User: The target is a phosphonate metabolism protein from Hyphomicrobiales: MRHALYFTPEPDDALTRAAQSWLGRSAFAVETVASPAPAGFTTDEFRRVTGEPRRYGFHATLVAPFRPREGLSREALTDAADSFAQRCAPFTIPALAITRIGGFFALTPTESDRVAALASAAVDHFNDLRAPLAAADIERRRPDRLSERQRAYLDRYGYPYVKEEFRFHMTLTGSLEPEVATRIEPALQNHFAPLLARPVRVGSVALFVEPEPGADFTVLSTHRFGIAEARKSA

The starting binder is this nanobody: EVQLVESGGGLVQAGGSLRLSCAASGSISRFGLVRWYRQAPGKQRELVASINRDGRISYVDSVKGRFTISRDNAENTLYLQMNSLKPEDTAVYYCWDFGISSPKGVYWGQGTQVTVSS

Predicted starting complex, target first:
Amino acid sequence: MRHALYFTPEPDDALTRAAQSWLGRSAFAVETVASPAPAGFTTDEFRRVTGEPRRYGFHATLVAPFRPREGLSREALTDAADSFAQRCAPFTIPALAITRIGGFFALTPTESDRVAALASAAVDHFNDLRAPLAAADIERRRPDRLSERQRAYLDRYGYPYVKEEFRFHMTLTGSLEPEVATRIEPALQNHFAPLLARPVRVGSVALFVEPEPGADFTVLSTHRFGIAEARKSA
Amino acid sequence: EVQLVESGGGLVQAGGSLRLSCAASGSISRFGLVRWYRQAPGKQRELVASINRDGRISYVDSVKGRFTISRDNAENTLYLQMNSLKPEDTAVYYCWDFGISSPKGVYWGQGTQVTVSS
């Protein structure tokens, strides 16, 4: 069983609805979500293209999936998420872009300082609630391919892409062969273009849960930021 | 050490209604993510309805509009109101609770039989 702390827009947000129809799933709900394959793709191909991010739901990682430390109360993680959120103020990401990161596509912010500060604070806040990584989990991260700093972060935080290594992104595809990536990119632009220039409000964090190994991640709870908005925007 | 016990199943004619209850006992102080599942003969167990910790409710398509999930945290009880029952709804119904932490965070009830005659 794993938990994660993610940013995800509200269920009724236009961006959330667009991402759900792309991925074919809502992390908030169990209803079937229609996800028509774009032109040039069969349904099966498109399901494979979106399969990996569909399992997690539409999100940006703040604290990567972890196992809770043994002996915690049932409320320990939700209490921690509440106390973290109470110390946060809402802010806005001015715009998003579709970006290829290695083999996959994601939405990335045009300005990242505020989201990077949020993620840095989140990993510090949650670090003492994590169980140690098992040897198999460390091996799957391929520490032989990580930099010295990334290996140190893997050891300290259970995840290598934190702090200076953190990059805020909201994943839209799995890892793709180059020819598939070339074919899917126009479909991504067509689907998301109306939303890319719209500001994204960051006013909450969500606990996601994987209740069994390999199960879909689902929103357990949303935790609204408790500090008054210093830069209130519409 | 958490136990979930379902009740309210039985035989009902198509178009009828039943209300299932799921009482929690033991060291549970509050429901986390709670669900009803069902298993028809020869089929895999399938999700029916869900409530998360915030109280957000959702249903699978086959029961939406006919079934209503609810919970009473003060009484540690989960409910499933089933209306407009169809023979396809015949199954053993299980309540399910996911706690937030602990090595074993998932608890299953023993199930209650619902039989819908045509």
């Amino acid at each position: 069983m794993r938990h994660a702390l993610y940013f995800t827009p509200e269920p009724d947000d236009a961006l959330t609805r667009a991402a759900q129809s792309w991925l074919g799933r809502s992390a908030f709900a169990v209803e079937t979500v229609a996800s028509p394959a774009p032109a040039g793709f069969t349904t099966d191909e498109f399901r494979r293209v979106t399969g990996e991010p569909r399992r997690y739901g539409f999100h940006a990682t703040l604290v990567a999936p972890f196992r809770p430390r043994e002996g915690l109360s049932r409320e320990a993680l939700t209490d921690a998420a509440d106390s973290f959120a109470q110390r946060c103020a809402p802010f806005t990401i001015p715009a998003l872009a579709i970006t290829r990161i290695g083999g996959f596509f994601a939405l990335t912010p045009t300005e990242s300082d505020r989201v990077a500060a949020l993620a840095s604070a989140a990993v510090d806040h949650f670090n003492d609630l994590r169980a140690p990584l098992a040897a198999a989990d460390i091996e799957r991260r391929r520490p032989d391919r990580l930099s010295e700093r990334q290996r140190a972060y893997l050891d300290r935080y259970g995840y290598p892409y934190v702090k200076e290594e953190f990059r805020f992104h909201m994943t839209l595809t799995g890892s793709l062969e180059p020819e598939v990536a070339t074919r899917i990119e126009p479909a991504l632009q067509n689907h998301f273009a109306p939303l890319l220039a719209r500001p994204v409000r960051v006013g909450s964090v969500a606990l996601f849960v994987e209740p069994e190994p390999g199960a879909d991640f689902t929103v357990l709870s949303t935790h609204r930021f408790g500090i008054a908005e210093a830069r209130k925007s519409a | 050490e958490v136990q979930l016990v379902e009740s309210g199943g039985g035989l009902v004619q198509a178009g009828g209604s039943l209300r299932l209850s799921c009482a929690a006992s033991g060291s549970i102080s509050r429901f986390g993510l709670v669900r009803w599942y069902r298993q028809a003969p020869g089929k895999q167990r399938e999700l029916v309805a869900s409530i998360n910790r915030d109280g957000r409710i959702s249903y699978v398509d086959s029961v939406k509009g006919r079934f209503t999930i609810s919970r009473d945290n003060a009484e540690n009880t989960l409910y499933l109101q089933m209306n407009s029952l169809k023979p396809e709804d015949t199954a053993v119904y299980y309540c399910w609770d996911f706690g937030i932490s602990s090595p074993k965070g998932v608890y299953w009830g023993q199930g209650t039989q619902v039989t819908v005659s045509s």

Where do they meet?

Expert: All structures and binding outcomes here are computed, not measured. Numbering runs sequentially along each chain rather than by an antibody scheme.

The binder's CDR2 hydrogen-bonds to the backbone of the target strand around V219 to T222 and, with nearby framework residues, meets the target loop from F28 to T32. CDR3 covers a largely nonpolar patch formed by target M1, H3, V209 and P211, and reaches the target helix bearing R74 and E75. Each design is compared with the baseline, the best one so far.

User: What does Y59M+D97Q do?

Expert: Predicted affinity decreases sharply. In the baseline, Y59 in CDR2 grazes target V30 and E31, while D97 in CDR3 forms a salt bridge with target R74. Glutamine removes that charge and methionine removes an aromatic ring, but the variant cannot be placed reliably on the target, and neither swap can be blamed alone.

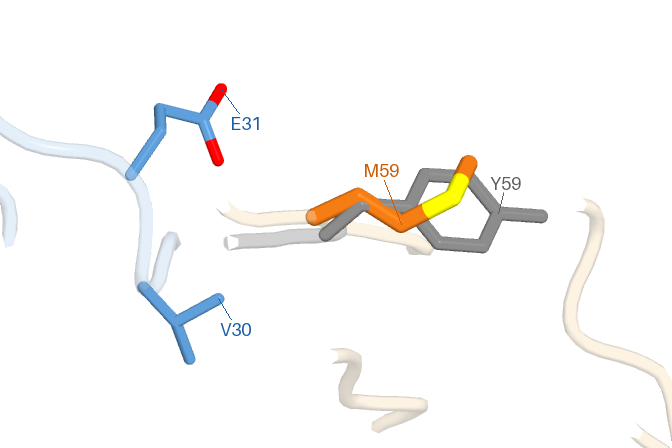
Y59M is shown near target V30 and E31, with the old side chain gray, the new one orange and target residues blue. Here and below, any dashes link polar atoms that lie close in one sampled model; the discussion ignores those that don't recur across predictions.

User: What about L33V?

Expert: It comes out far behind in the prediction, with no dependable binding mode. L33 in CDR1 only brushes target V209 and L220. Valine is also hydrophobic but is shorter and branches nearer the backbone, so leucine's reach or shape may matter.

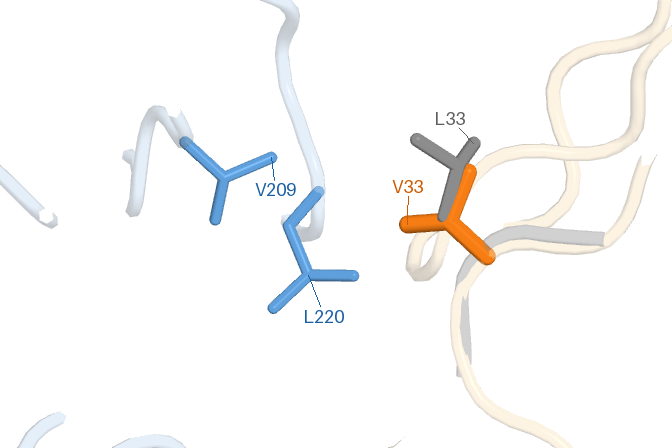
L33V is shown beside target V209 and L220.

User: And L33F+P103Q?

Expert: This design is much less likely to bind, by the model. A bulky ring replaces the leucine near target V209 and L220, and CDR3 loses a rigid proline that skims target E70. Crowding or a looser loop could be responsible, but the modelled complex is too uncertain to tell.

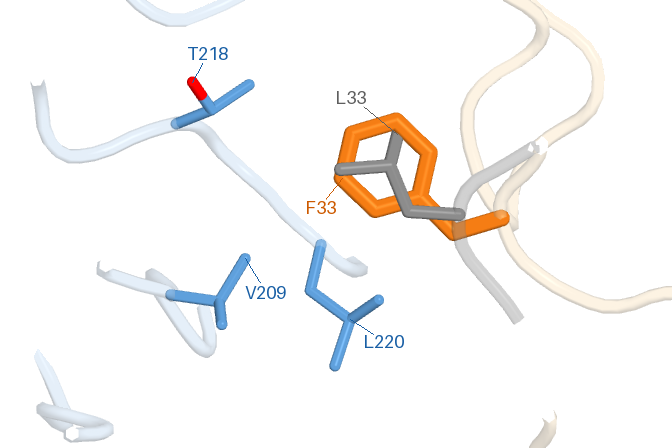
L33F appears with target V209, T218 and L220.

User: How does Y59K+I100L fare?

Expert: It scores far below the baseline and finds no convincing position. Binder Y59, at the edge of target V30 and E31, becomes a flexible cation. I100 in CDR3, which rests against target R74 and L77, changes only its branching. Their effects cannot be separated here.

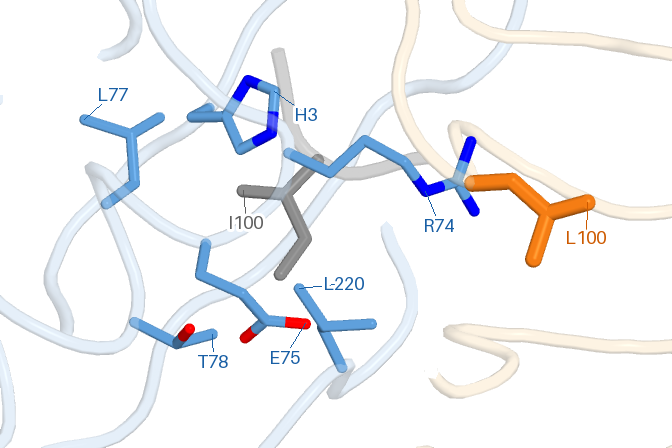
I100L is shown among target residues including R74, E75 and L77.

User: What happens with L33I?

Expert: It is predicted to bind far more weakly, so the starting design remains the baseline. No trustworthy new contacts emerge. Isoleucine matches leucine in size and greasiness, which suggests that exact shape counts here, either beside target V209 and L220 or in supporting the binder's own loops.

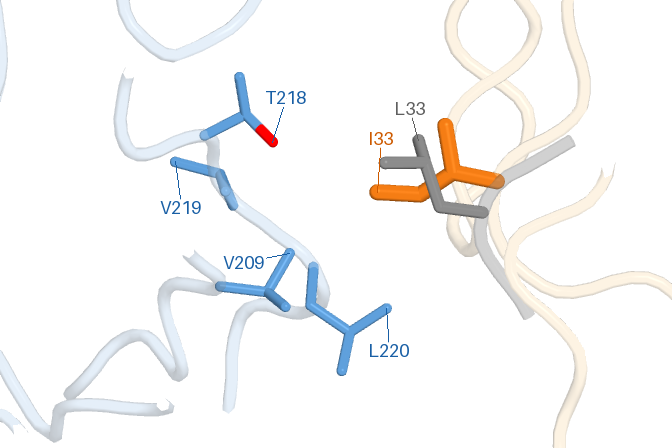
L33I is drawn with target V209, T218, V219 and L220.

User: What does N52D+F98L give?

Expert: Predicted affinity is about unchanged, and the baseline stays. N52 in CDR2 hydrogen-bonds to the backbone of target V219 and L220, whereas aspartate makes only faint contact. In CDR3, leucine keeps F98's contacts with target M1 and V209 but trades H3 and P211 for R74.

Elsewhere, binder R56 and D61 gain hydrogen bonds to target T222 and T32, respectively, perhaps offsetting the losses. Binder D97's salt bridge also disappears, so that bridge seems dispensable.

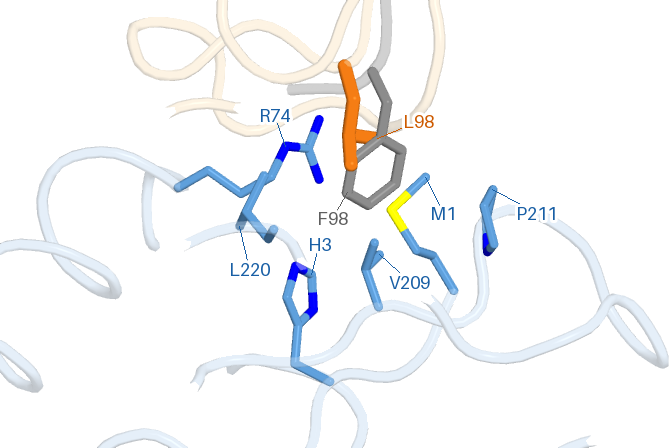
F98L is shown with target residues including M1, H3, R74, V209 and P211.

User: And R56F+K104R?

Expert: Predicted affinity increases greatly, making this the new baseline. In CDR2, F56 keeps arginine's contacts with target P11 and F28 and adds A29, a nonpolar surface suited to an aromatic ring. In CDR3, K104 hardly reaches target M1, whereas R104 lies against target P68 and E70 and hydrogen-bonds to the P68 backbone, despite the like charge of target R67 nearby. Binder P103 also settles against target P68 and L72. Either swap, or both, could supply the gain.

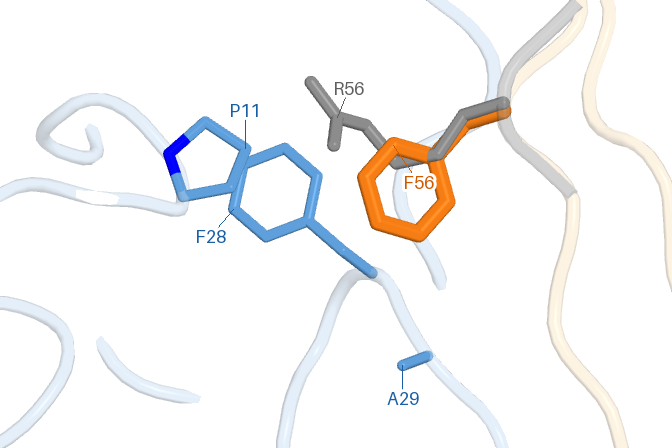
R56F is shown beside target P11, F28 and A29.

User: What about L33G+F98H?

Expert: The pair falls far behind the baseline in the prediction, leaving no credible arrangement to inspect. Glycine deletes the side chain near target V209 and L220, while histidine puts a more polar ring where binder F98 meets target H3, V209 and P211. Earlier results at binder position 33 make glycine a suspect, though this design does not isolate it.

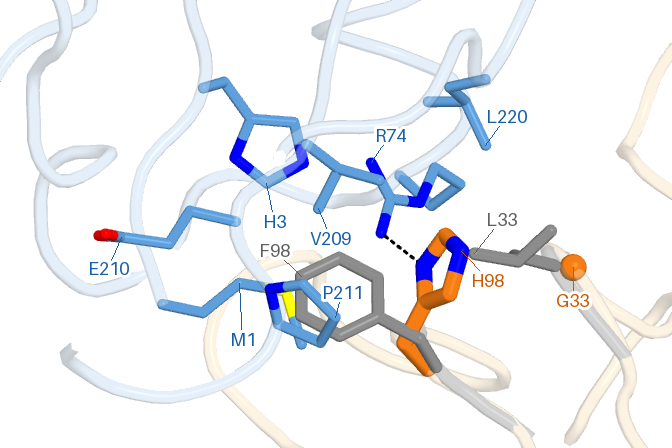
L33G+F98H is drawn with target residues including H3, V209, P211 and L220.

User: How does D54L+I100E do?

Expert: By the model, binding becomes much less likely, and the binder's placement is unresolved. D54 in CDR2 sits against target S221 and hydrogen-bonds to the T222 backbone, which a leucine side chain cannot do. Binder I100, only lightly touching target R74 in this baseline, becomes charged. Either change could be costly.

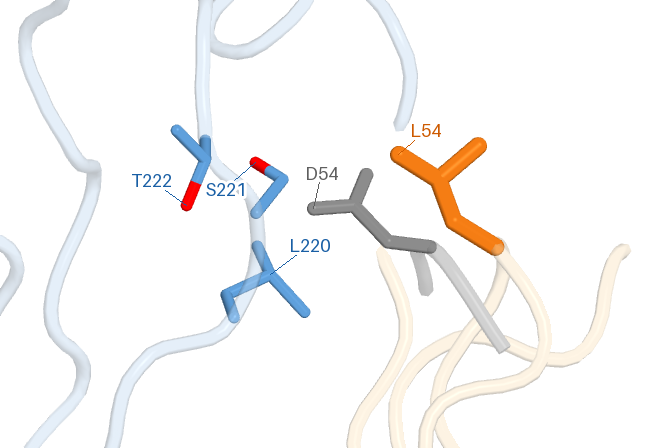
D54L appears next to target L220, S221 and T222.

User: What does G32V do?

Expert: It scores below the baseline. In CDR1, valine turns glycine's glancing contact with target L220 into real packing. Binder R30 gains a backbone hydrogen bond to target R74, but binder R35 loses its hydrogen bond to target T218. The added bulk may shift the loop unfavorably, though the contacts do not settle this.

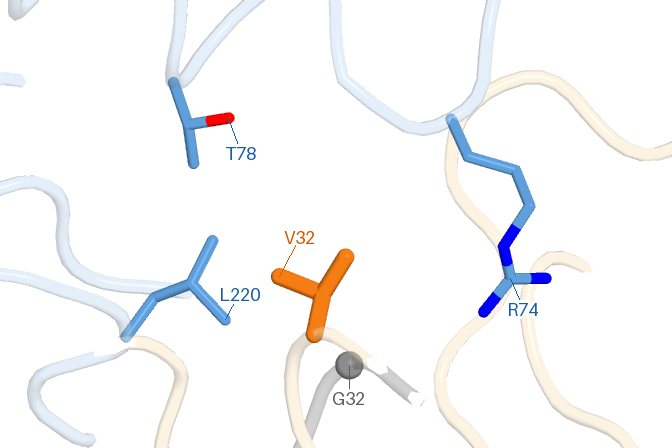
G32V is shown with target R74, T78 and L220.

User: And V34N+V106P?

Expert: This design is predicted to bind more tightly, and both swaps carry forward. Position 34 in CDR1 has no lasting target contact before or after. In CDR3, V106 just skims target P211, whereas proline rests against target E212. Binder I100 gains packing with target R74, while contacts with target P68 and T218 are lost. Proline may stiffen CDR3 in a useful shape, but an indirect effect of N34 is also possible.

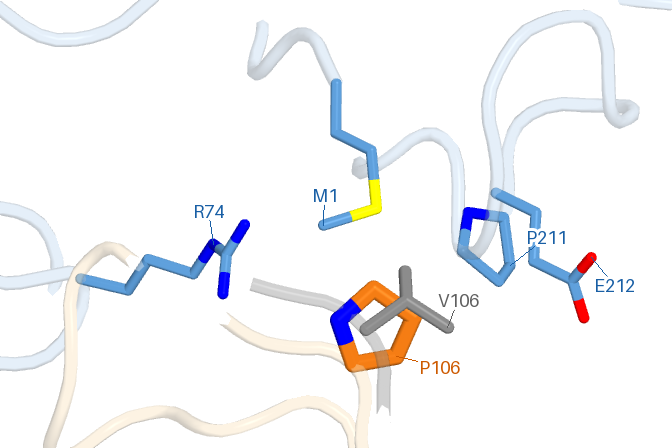
V106P is drawn with target M1, R74, P211 and E212.

User: What happens with F56R+I100L?

Expert: It comes out roughly level in the prediction, so the baseline is kept. Binder R56 retains target P11 and F28 but gives up A29. Binder L100 keeps isoleucine's packing and backbone hydrogen bonds with target R74 and E75, and such bonds need no particular side chain. Unless the swaps cancel out, both are tolerated here, which cautions against crediting F56 alone for the earlier gain.

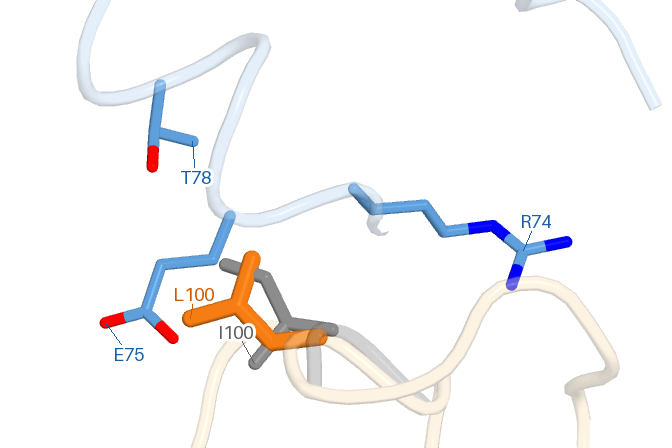
I100L is shown beside target R74, E75 and T78.

User: What about Y59Q+G99R?

Expert: Predicted affinity decreases. Binder Q59 grazes target V30 and E31 much as tyrosine does. G99 in CDR3 hydrogen-bonds through its backbone to target R74, while arginine loses that bond and presses its own positive side chain against R74. Repulsion is a plausible cause, although losing the tyrosine may contribute.

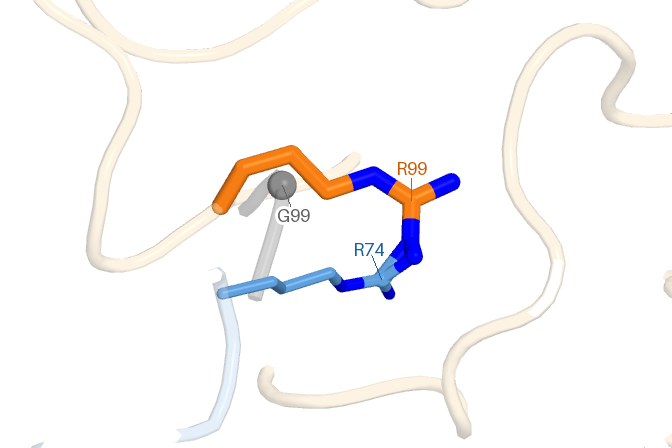
G99R appears alongside target R74.

User: How does F98H fare alone?

Expert: It comes out ahead in the prediction and becomes the baseline. Histidine keeps the contacts with target M1 and R74, including the backbone hydrogen bond to R74. It exchanges packing against target H3, V209 and P211 for contact with L220 and a hydrogen bond to H3. A ring that can both pack and hydrogen-bond seems to suit this partly polar spot. That points toward L33G as the problem in L33G+F98H, although the baselines differ.

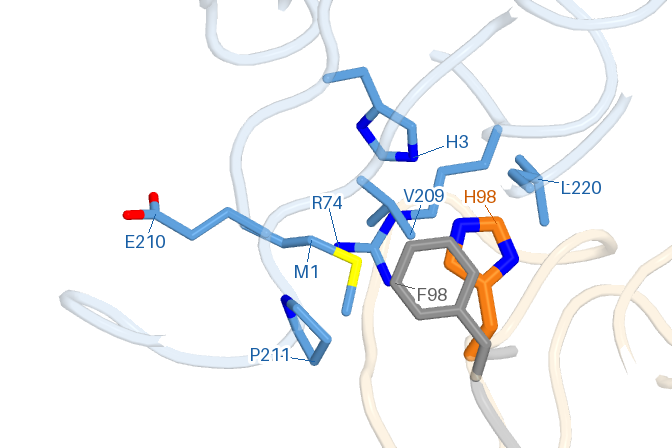
F98H is shown among target residues including M1, H3, R74 and L220.

User: And R35Y+S58F?

Expert: It is predicted to bind much more weakly, with no reliable fit to the target. R35 in CDR1 lies at the fringe of target V30, P211 and T218. S58 in CDR2 nestles against target A29 and hydrogen-bonds to the V30 backbone. Phenylalanine lacks that hydroxyl, and either new ring might crowd the target loop.

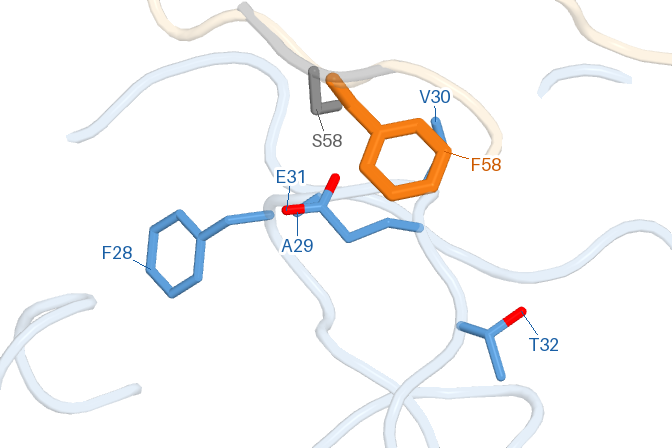
S58F is drawn with target F28, A29, V30, E31 and T32.

User: Which design is best overall?

Expert: The one carrying V34N+R56F+F98H+K104R+V106P scores far above the start, and its interface is predicted with confidence. Its sequence is: EVQLVESGGGLVQAGGSLRLSCAASGSISRFGLNRWYRQAPGKQRELVASINRDGFISYVDSVKGRFTISRDNAENTLYLQMNSLKPEDTAVYYCWDHGISSPRGPYWGQGTQVTVSS

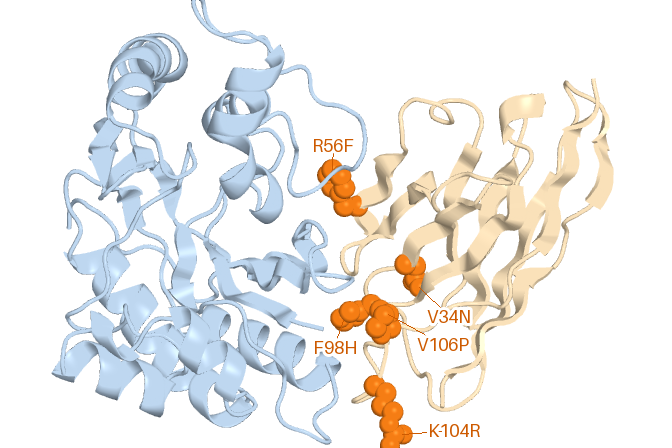
The whole final complex has the target in pale blue and the binder in pale orange, with side chains that differ from the start as orange spheres.

User: What does this target want from a binder?

Expert: The predictions favor a CDR2 with small polar side chains that bond to the target backbone: binder N52 to V219, D54 to T222 and S58 to V30. Binder R53 pairs its backbone with target L220 and its charge with D82, while position 56 covers target P11 and F28 with a large side chain, phenylalanine or apparently arginine. Around them, binder R30 and K64 form salt bridges with target E75 and E31, and binder D61 hydrogen-bonds to target T32.

In CDR3, they favor histidine at 98, facing target H3, and a loop whose backbone bonds to target R74 and E75. Binder R104 and P106, each introduced alongside another swap, end up meeting target R74 and M1, respectively.

They also favor keeping binder L33 and G32, and less certainly Y59, however slight their contacts look. Positive charge at binder position 99 and bulky nonpolar replacements at 54 or 58 appear best avoided, though that evidence comes only from paired swaps.